Biochemist: This site on a Pseudomonas VanZ-like domain-containing protein mixes greasy proline, leucine and tyrosine side chains with charged groups and exposed backbone. How does a nanobody cover the first kind without leaving the rest short of hydrogen bonds?

The target is: MDPSTLQSLKLGIISATGLSRDALHIYVGLGLLIATSCITRKSLGSLSSWLVVLAGASLIELFDLMDDKASLGYWRWGASLHDIVNTLFWPTVLVVAYRFRLIKF

The starting nanobody is: EVQLVESGGGLVQAGGSLRLSCVASGILSHDAILAWYRQPPGNERDWVATIDGDEGYYADSVKGRFTVSRDNAKNTLYLQMNSLEPEDTATYYCWDYDHLIWGQGTLVTVSS

The two are predicted to dock like this:
Amino acid sequence: MDPSTLQSLKLGIISATGLSRDALHIYVGLGLLIATSCITRKSLGSLSSWLVVLAGASLIELFDLMDDKASLGYWRWGASLHDIVNTLFWPTVLVVAYRFRLIKF
Amino acid sequence: EVQLVESGGGLVQAGGSLRLSCVASGILSHDAILAWYRQPPGNERDWVATIDGDEGYYADSVKGRFTVSRDNAKNTLYLQMNSLEPEDTATYYCWDYDHLIWGQGTLVTVSS
Repeated sequence: MDPSTLQSLKLGIISATGLSRDALHIYVGLGLLIATSCITRKSLGSLSSWLVVLAGASLIELFDLMDDKASLGYWRWGASLHDIVNTLFWPTVLVVAYRFRLIKF
Repeated sequence: EVQLVESGGGLVQAGGSLRLSCVASGILSHDAILAWYRQPPGNERDWVATIDGDEGYYADSVKGRFTVSRDNAKNTLYLQMNSLEPEDTATYYCWDYDHLIWGQGTLVTVSS
């Protein structure tokens, strides 16, 4: 019996990549921003692309919270907040920098 | 490379106490999340208690009777079980959340 299928998947990704959990969240955030901007043909500073990253990060962490409650008996709110911050930090920097005309792309 | 070995199980009369140990063969970080599960005969494995850092969390059925703790110097997780009831009869497993590793289990039998 495996009490956490989601955690098994995440551990498999960590093992295959050799990256820390924090690094993976940073890569996912930037990857989502880039992929969304490419598909919609908008700049990396696009608010709509940033909103997709926010939505994706929020959904992933909602599933993490539900899995944690089921397998550990409590809600790991701090861990999920930490992960959302890691996922959104650099996308937010890029959006803010673009909108204040500090960078162009 | 982390392996978990449970010990301390046995036969005890209702109202008695027992302390289970789970020794890790690797290095556990201070912030490792470890849990106790139990599987009553013929039933599914149920969550019992979790330790996250120094904080313990408990299933309603064991709250107030069981205490989870760790000794990082000995790489050991403990489950202190007090006021045991026949319903606590089960094989108790140690589980490492970060590595998804189970111990082999230790049987606890509570007789009335």

Structural biologist: Every structure and binding outcome here comes from computational prediction, not measurement. Numbering runs sequentially along each chain, without an antibody scheme. Each round makes swaps in the best design so far, and they carry forward only if the result is better.

Biochemist: What does Thr50Val + Tyr97Phe + Leu100Pro do to the binder's affinity?

Structural biologist: Lowers it sharply, in the prediction. Binder Thr50, in CDR2, hydrogen-bonds to the backbone of target Leu72, and Tyr97, in CDR3, to target Asp68. Both hydroxyls go, while proline may distort CDR3. No reliable pose emerges, so those causes are inferences.

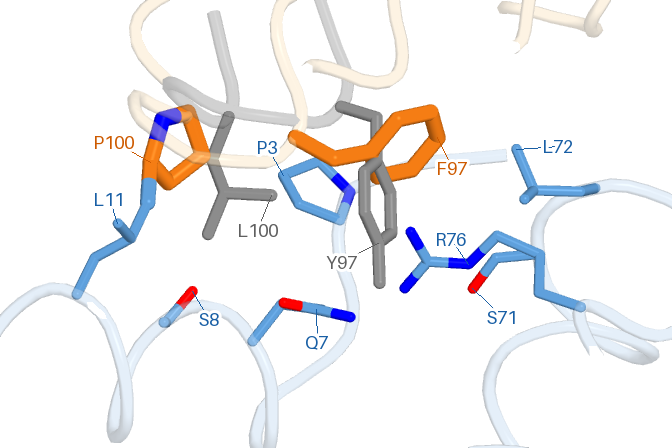
Tyr97Phe + Leu100Pro near target Gln7, Leu11 and Leu72, with old side chains gray, new ones orange and target residues blue. Each close-up shows one of several predicted models, with close polar atoms joined by dashes; the discussion ignores those that don't recur across predictions.

Biochemist: Tell me what Asp52Leu + Trp95Ile + Leu100Thr does to affinity.

Structural biologist: Predicted affinity falls steeply, with no dependable pose. Leucine cannot reproduce the hydrogen bond from CDR2's Asp52 to target Tyr74. The CDR3 swaps shrink side chains that rest against target Pro3 and Ser71, and against Gln7, Ser8 and Leu11.

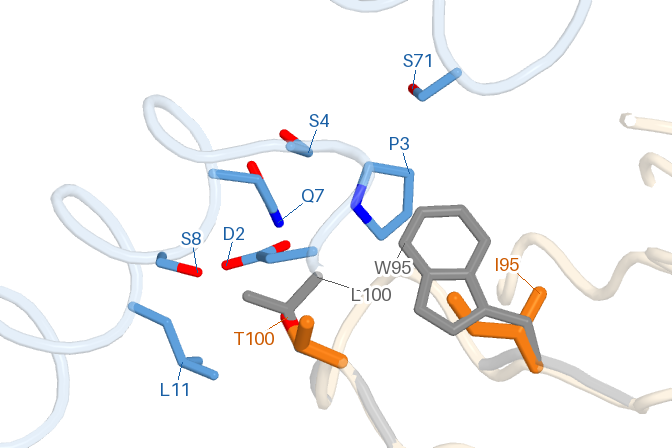
Leu100Thr + Trp95Ile, overlaid on the earlier pose, near target Pro3, Leu11 and Ser71.

Biochemist: Does Ile33Arg + Tyr57Gln make the association less stable?

Structural biologist: Yes, far less stable in the model, which cannot place the binder confidently. Ile33 in CDR1 touches target Leu72 and Arg76, so an arginine there may meet charge repulsion. CDR2 also loses the ring that lies against target Tyr74.

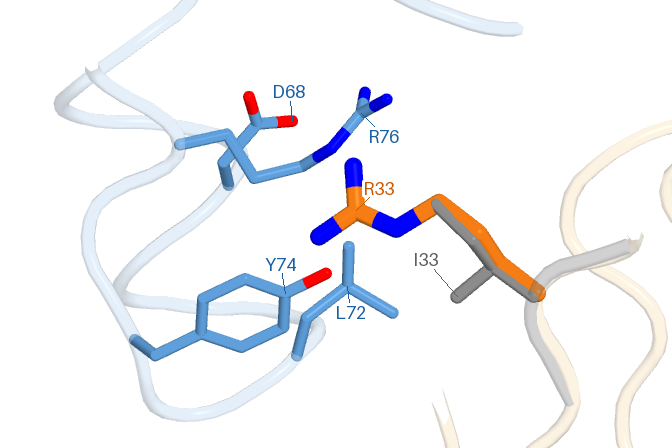
Ile33Arg, overlaid on the earlier pose, near target Leu72 and Arg76.

Biochemist: What does Tyr97Asn + Leu100Ile do to affinity?

Structural biologist: Lowers it, as predicted here. Asparagine is probably too short to span target Gln7, Leu72 and Asp68 as tyrosine does, and isoleucine changes the shape facing target Leu11. The new contacts are uncertain.

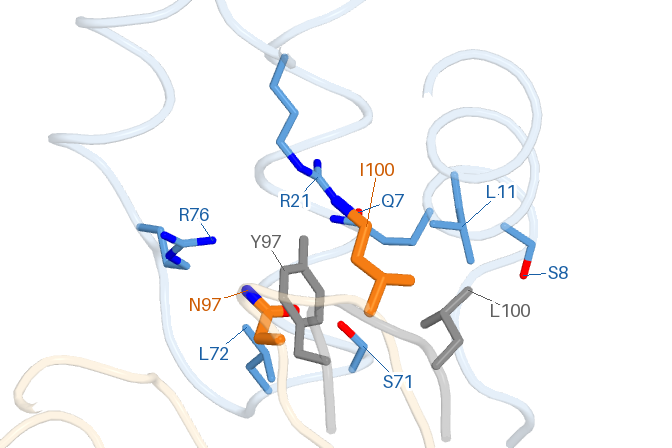
Tyr97Asn + Leu100Ile near target Gln7, Leu11 and Leu72.

Biochemist: Tell me how Asp52Ser + Tyr57Asp affects affinity.

Structural biologist: Computed affinity drops heavily, and the pose is unresolved. Both original residues hold target Tyr74. Shortening one and trading the other's ring for a charge plausibly leaves that tyrosine poorly supported.

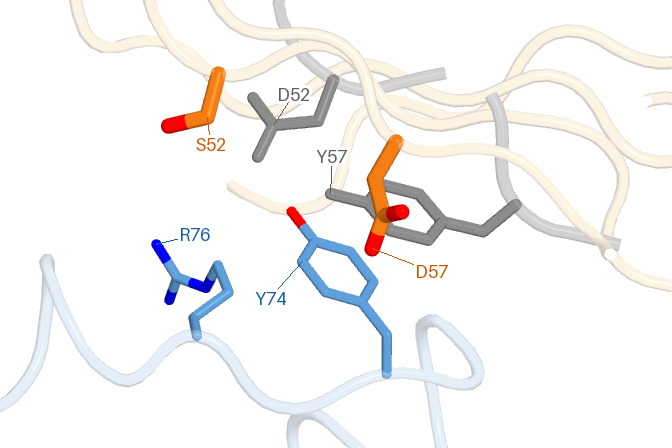
Asp52Ser + Tyr57Asp near target Tyr74 and Arg76.

Biochemist: Does His30Asp + Trp95Val destabilize the association?

Structural biologist: No, the modelled association becomes more stable, and both swaps carry forward. Binder position 30 has no steady contact either way, and valine gives up tryptophan's packing on target Pro3 and Ser71. Elsewhere, binder Tyr97 now bonds to target Asp67 and touches Ser71, framework Arg45 gains a backbone hydrogen bond with target Met1, and binder Ile33 leaves target Arg76. That resettling may explain the gain, but neither swap can take sole credit.

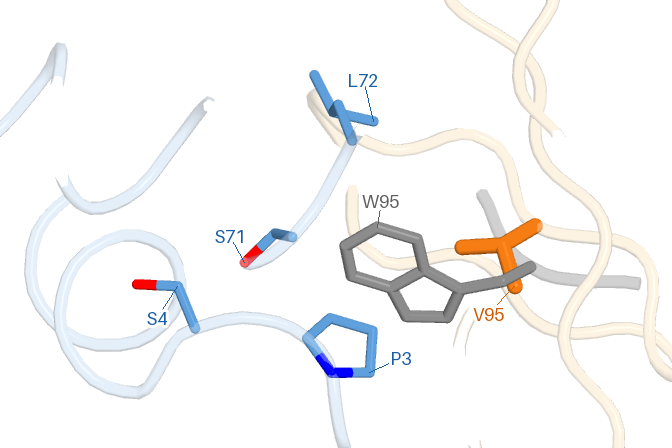
Trp95Val near target Pro3, Ser4, Ser71 and Leu72.

Biochemist: What does Asp98Tyr + His99Met do to affinity?

Structural biologist: Lowers predicted affinity. Binder Asp98 forms a salt bridge with target Arg76 and a backbone hydrogen bond to Gln7. Tyrosine still bonds to that arginine and packs against it, but the charge pairing and backbone bond go, which may be the cost. Binder position 99 only grazes target Leu11 in either form.

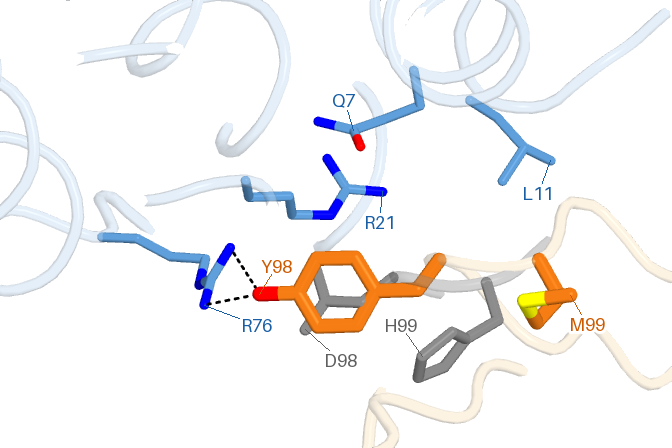
Asp98Tyr + His99Met near target Gln7, Leu11 and Arg76.

Biochemist: Tell me what Thr50Ile + Asp98Ala does to binding.

Structural biologist: It is predicted to weaken greatly, leaving no trustworthy pose. Two polar side chains become hydrocarbons, which can neither bond to the backbone of target Leu72 nor pair with Arg76.

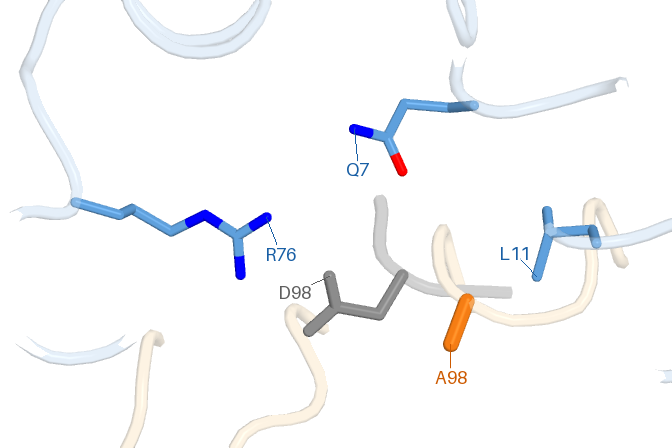
Asp98Ala near target Gln7, Leu11 and Arg76.

Biochemist: Does Thr50Trp + Tyr97His + Asp98Tyr make the complex less stable?

Structural biologist: Yes, much less, by prediction. Tryptophan may crowd target Leu72 where threonine fits, histidine offers target Gln7 and Ser71 a smaller ring, and the acid facing target Arg76 disappears. The model settles on no clear arrangement.

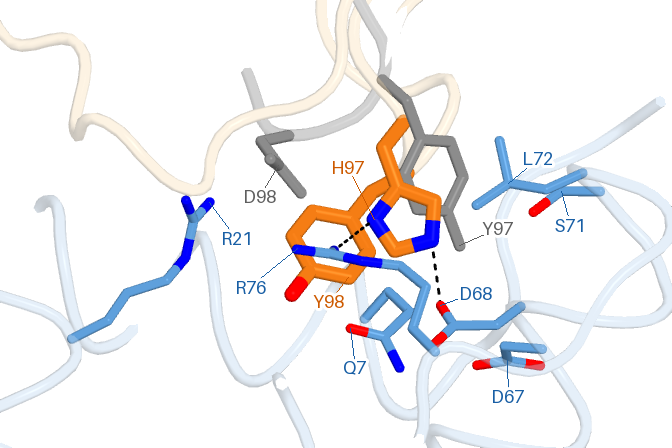
Tyr97His + Asp98Tyr near target Gln7, Asp67 and Arg76.

Biochemist: What does Asp52Thr + Tyr97Thr + Leu100Thr do to affinity?

Structural biologist: Cuts expected affinity severely. The original residues cover target Tyr74, Leu72 and the helix bearing Gln7 and Leu11. Short, branched threonines probably cover too little, though there is no firm pose to confirm it.

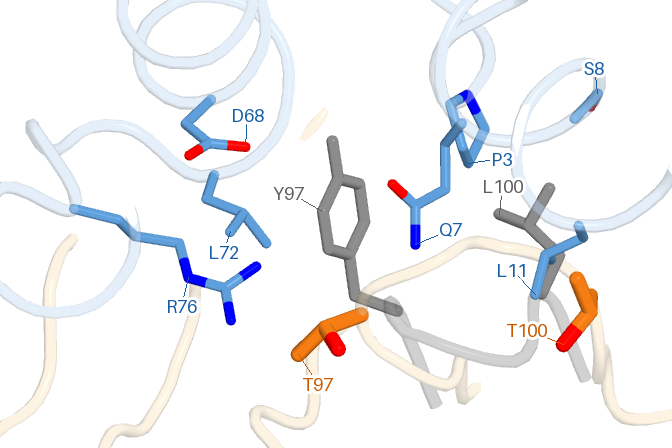
Tyr97Thr + Leu100Thr, overlaid on the earlier pose, near target Gln7, Leu11 and Leu72.

Biochemist: Tell me what Thr50Ile + Tyr97Gln + Asp98Leu does to affinity.

Structural biologist: Lowers it greatly in the model, with placement uncertain. The binder loses both a hydroxyl and an aromatic ring at target Leu72, plus its countercharge for Arg76. Any of these could matter.

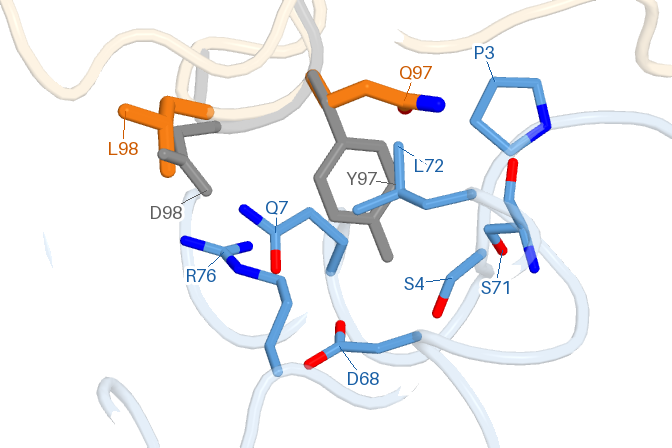
Tyr97Gln + Asp98Leu, overlaid on the earlier pose, near target Gln7, Leu72 and Arg76.

Biochemist: Does Tyr57Glu + Asp98Arg loosen the association?

Structural biologist: Yes, predicted stability plunges, and no convincing pose remains. Glutamate removes ring packing on target Tyr74, while arginine puts a positive charge near target Arg76, probably turning attraction into repulsion.

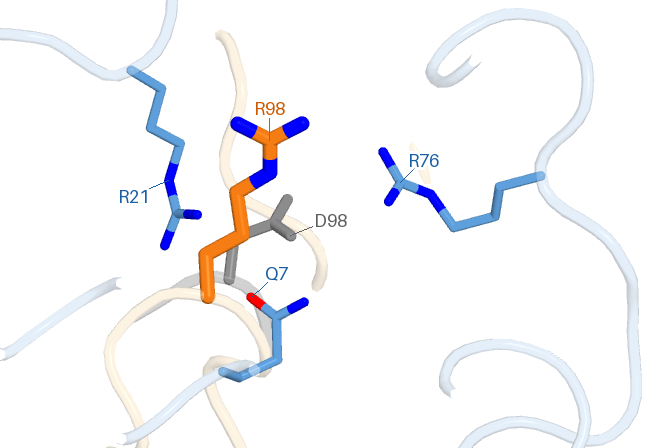
Asp98Arg near target Gln7, Arg21 and Arg76.

Biochemist: What does Ile33Glu + Asp52Glu + Tyr57Phe do to affinity?

Structural biologist: Lowers computed affinity a great deal. The two swaps beside target Tyr74 look conservative, whereas Ile33Glu brings a charge to greasy target Leu72. That is a reasonable suspect, but the swaps come together and the geometry is unresolved.

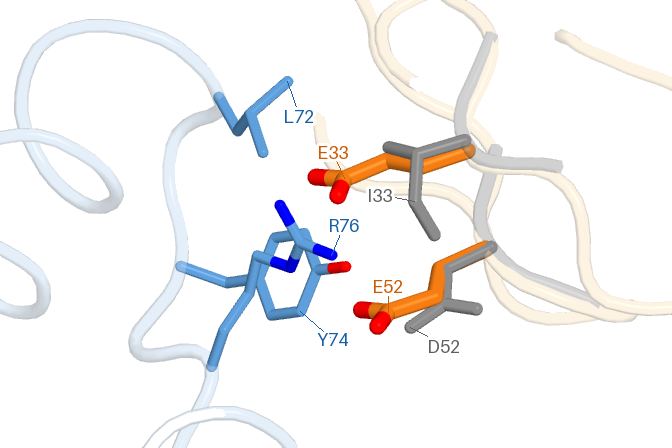
Ile33Glu + Asp52Glu, overlaid on the earlier pose, near target Leu72 and Tyr74.

Biochemist: Tell me what Asp52His + Tyr97Trp does to affinity.

Structural biologist: Raises predicted affinity, so both are kept. Histidine preserves the hydrogen bond and packing with target Tyr74. Tryptophan drops the bond to target Asp67 but keeps packing on Gln7, Ser71 and Leu72, reaches Ser4, and makes a backbone hydrogen bond to Gln7. Binder Ile33 regains target Arg76. Broader packing may outweigh the losses, which include binder Asp98's salt bridge and the backbone bonds from binder Asp98 and Arg45.

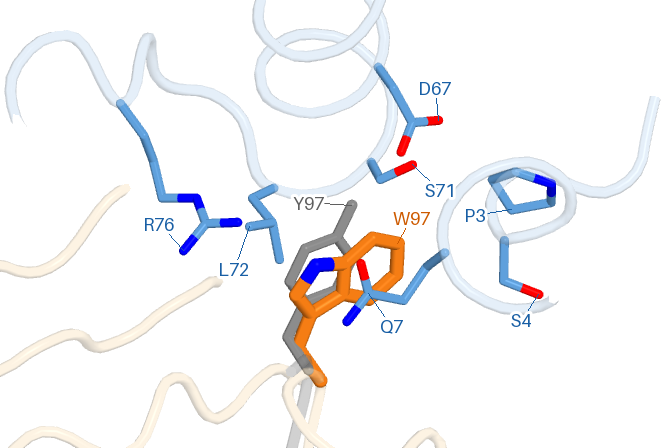
Tyr97Trp near target Ser4, Gln7, Ser71 and Leu72.

Biochemist: Does Val95Trp + His99Asp + Leu100Tyr make the association less stable?

Structural biologist: No, it is modelled as more stable, making this the best design so far. Restored Trp95 covers target Pro3, Ser4, Ser71 and Leu72, while binder Trp97 trades those serines for target Arg76. Binder Tyr100 gives up target Ser4 and Leu11, keeps Gln7 and Ser8, and bonds to Pro3's backbone. Binder position 99 still just brushes Leu11. Since removing Trp95 also features in an improvement, its value probably depends on its neighbours.

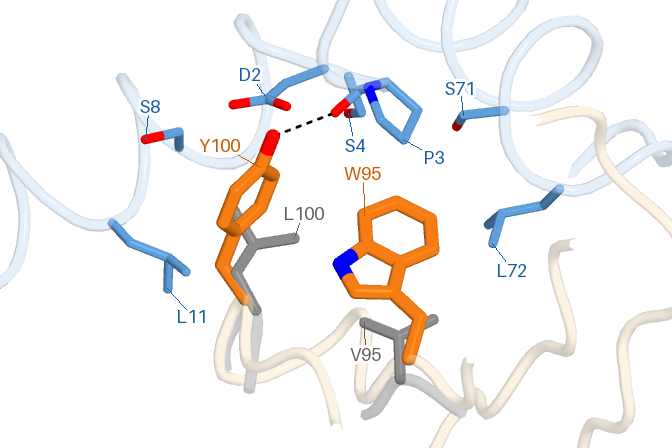
Leu100Tyr + Val95Trp near target Pro3, Ser4, Ser8 and Ser71.

Biochemist: What does Ser29Pro + Trp97Tyr + Tyr100Asn do to affinity?

Structural biologist: Lowers it, the model predicts. Binder position 29 makes no lasting contact before or after. Tyr97 adds hydrogen bonds to target Gln7 and Arg76 but stops packing on that arginine. Asn100 bonds to target Ser8 and touches Leu11, abandoning Pro3 and the packing on Gln7 and Ser8. The new bonds apparently do not repay the lost ring surface.

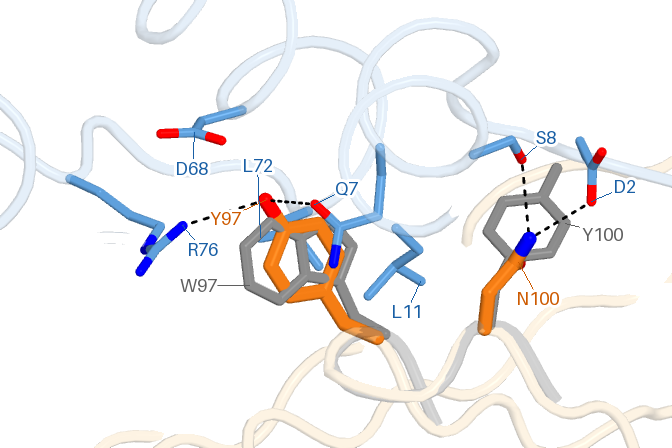
Trp97Tyr + Tyr100Asn near target Gln7, Ser8, Leu11 and Arg76.

Biochemist: Tell me how His52Asn + Trp97Tyr changes affinity.

Structural biologist: Predicted affinity falls sharply. Asparagine still bonds to target Tyr74, and tyrosine adds bonds to target Gln7 and Asp68. However, packing on target Arg76 goes, and binder Thr50 loses touch with Tyr74. These modest changes do not fully explain so large a fall.

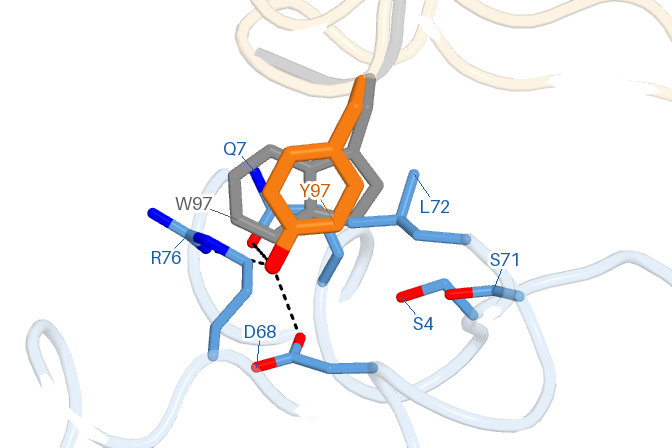
Trp97Tyr near target Gln7, Asp68, Leu72 and Arg76.

Biochemist: Does Thr50Asn + Tyr57Ser + Tyr100Phe destabilize the complex?

Structural biologist: Yes, severely in the prediction, which offers no assured pose. Asparagine may miss threonine's fit at target Leu72, serine cannot replace a ring against target Tyr74, and phenylalanine lacks a hydroxyl for target Pro3's backbone.

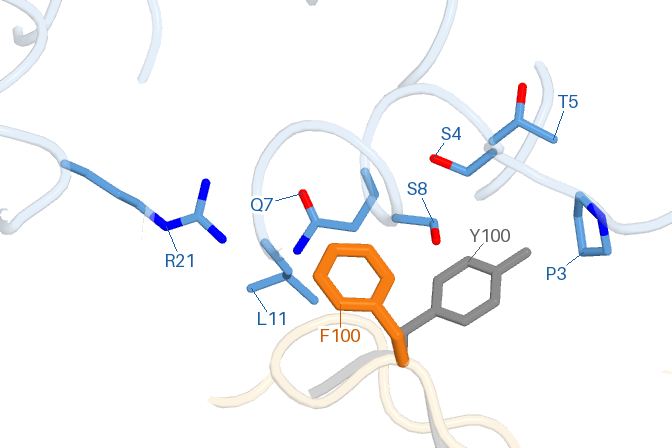
Tyr100Phe, overlaid on the earlier pose, near target Pro3, Gln7 and Ser8.

Biochemist: What does His52Tyr + Tyr100Phe do to affinity?

Structural biologist: Lowers expected affinity. Both new rings find packing, Tyr52 against target Tyr74 and Phe100 against target Ser4, Gln7 and Ser8. But the hydrogen bonds to target Tyr74 and Pro3 disappear, suggesting that at least one matters.

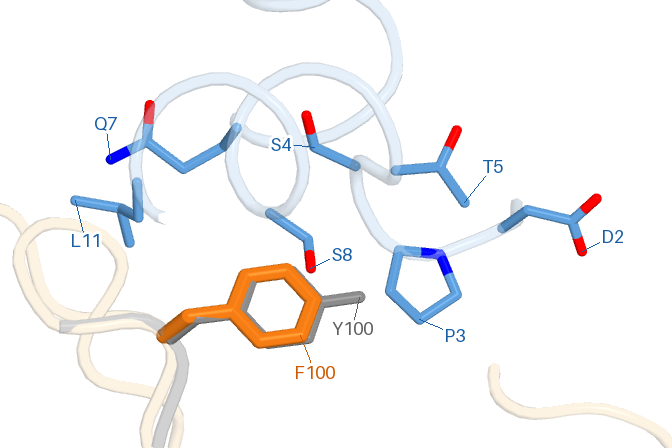
Tyr100Phe near target Pro3, Ser4, Gln7 and Ser8.

Biochemist: Which design comes out best overall?

Structural biologist: The one carrying His30Asp + Asp52His + Tyr97Trp + His99Asp + Leu100Tyr, with Trp95 restored. It is predicted to bind far better than the start, with moderate confidence in its interface.

Its sequence is: EVQLVESGGGLVQAGGSLRLSCVASGILSDDAILAWYRQPPGNERDWVATIHGDEGYYADSVKGRFTVSRDNAKNTLYLQMNSLEPEDTATYYCWDWDDYIWGQGTLVTVSS

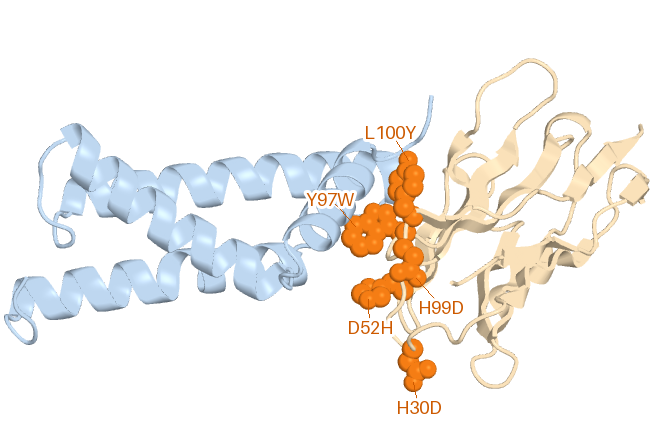
The whole final complex, with the target pale blue, the binder pale orange and side chains that differ from the start as orange spheres.

Biochemist: So what does this target want from a binder?

Structural biologist: The predictions favor broad aromatic side chains in CDR3: Trp95 over target Pro3 and Ser71, Trp97 across target Gln7, Leu72 and Arg76, and Tyr100 bonding to target Pro3's backbone. Around target Leu72 they favor hydrophobic Ile33 and small, hydroxyl-bearing Thr50 on the binder. Target Tyr74 is best served by binder His52's hydrogen bond and Tyr57's ring. Framework Tyr37, Glu44 and Trp47 bond to target backbone, and Trp102 rests on target Pro3, though no swap tests them.

They disfavor combinations that shrink the rings at binder positions 57 and 97, charge position 33, replace Thr50 or Asp98, or strip the hydrogen bonds from positions 52 and 100. Every round changes several residues, so each of these preferences remains an inference.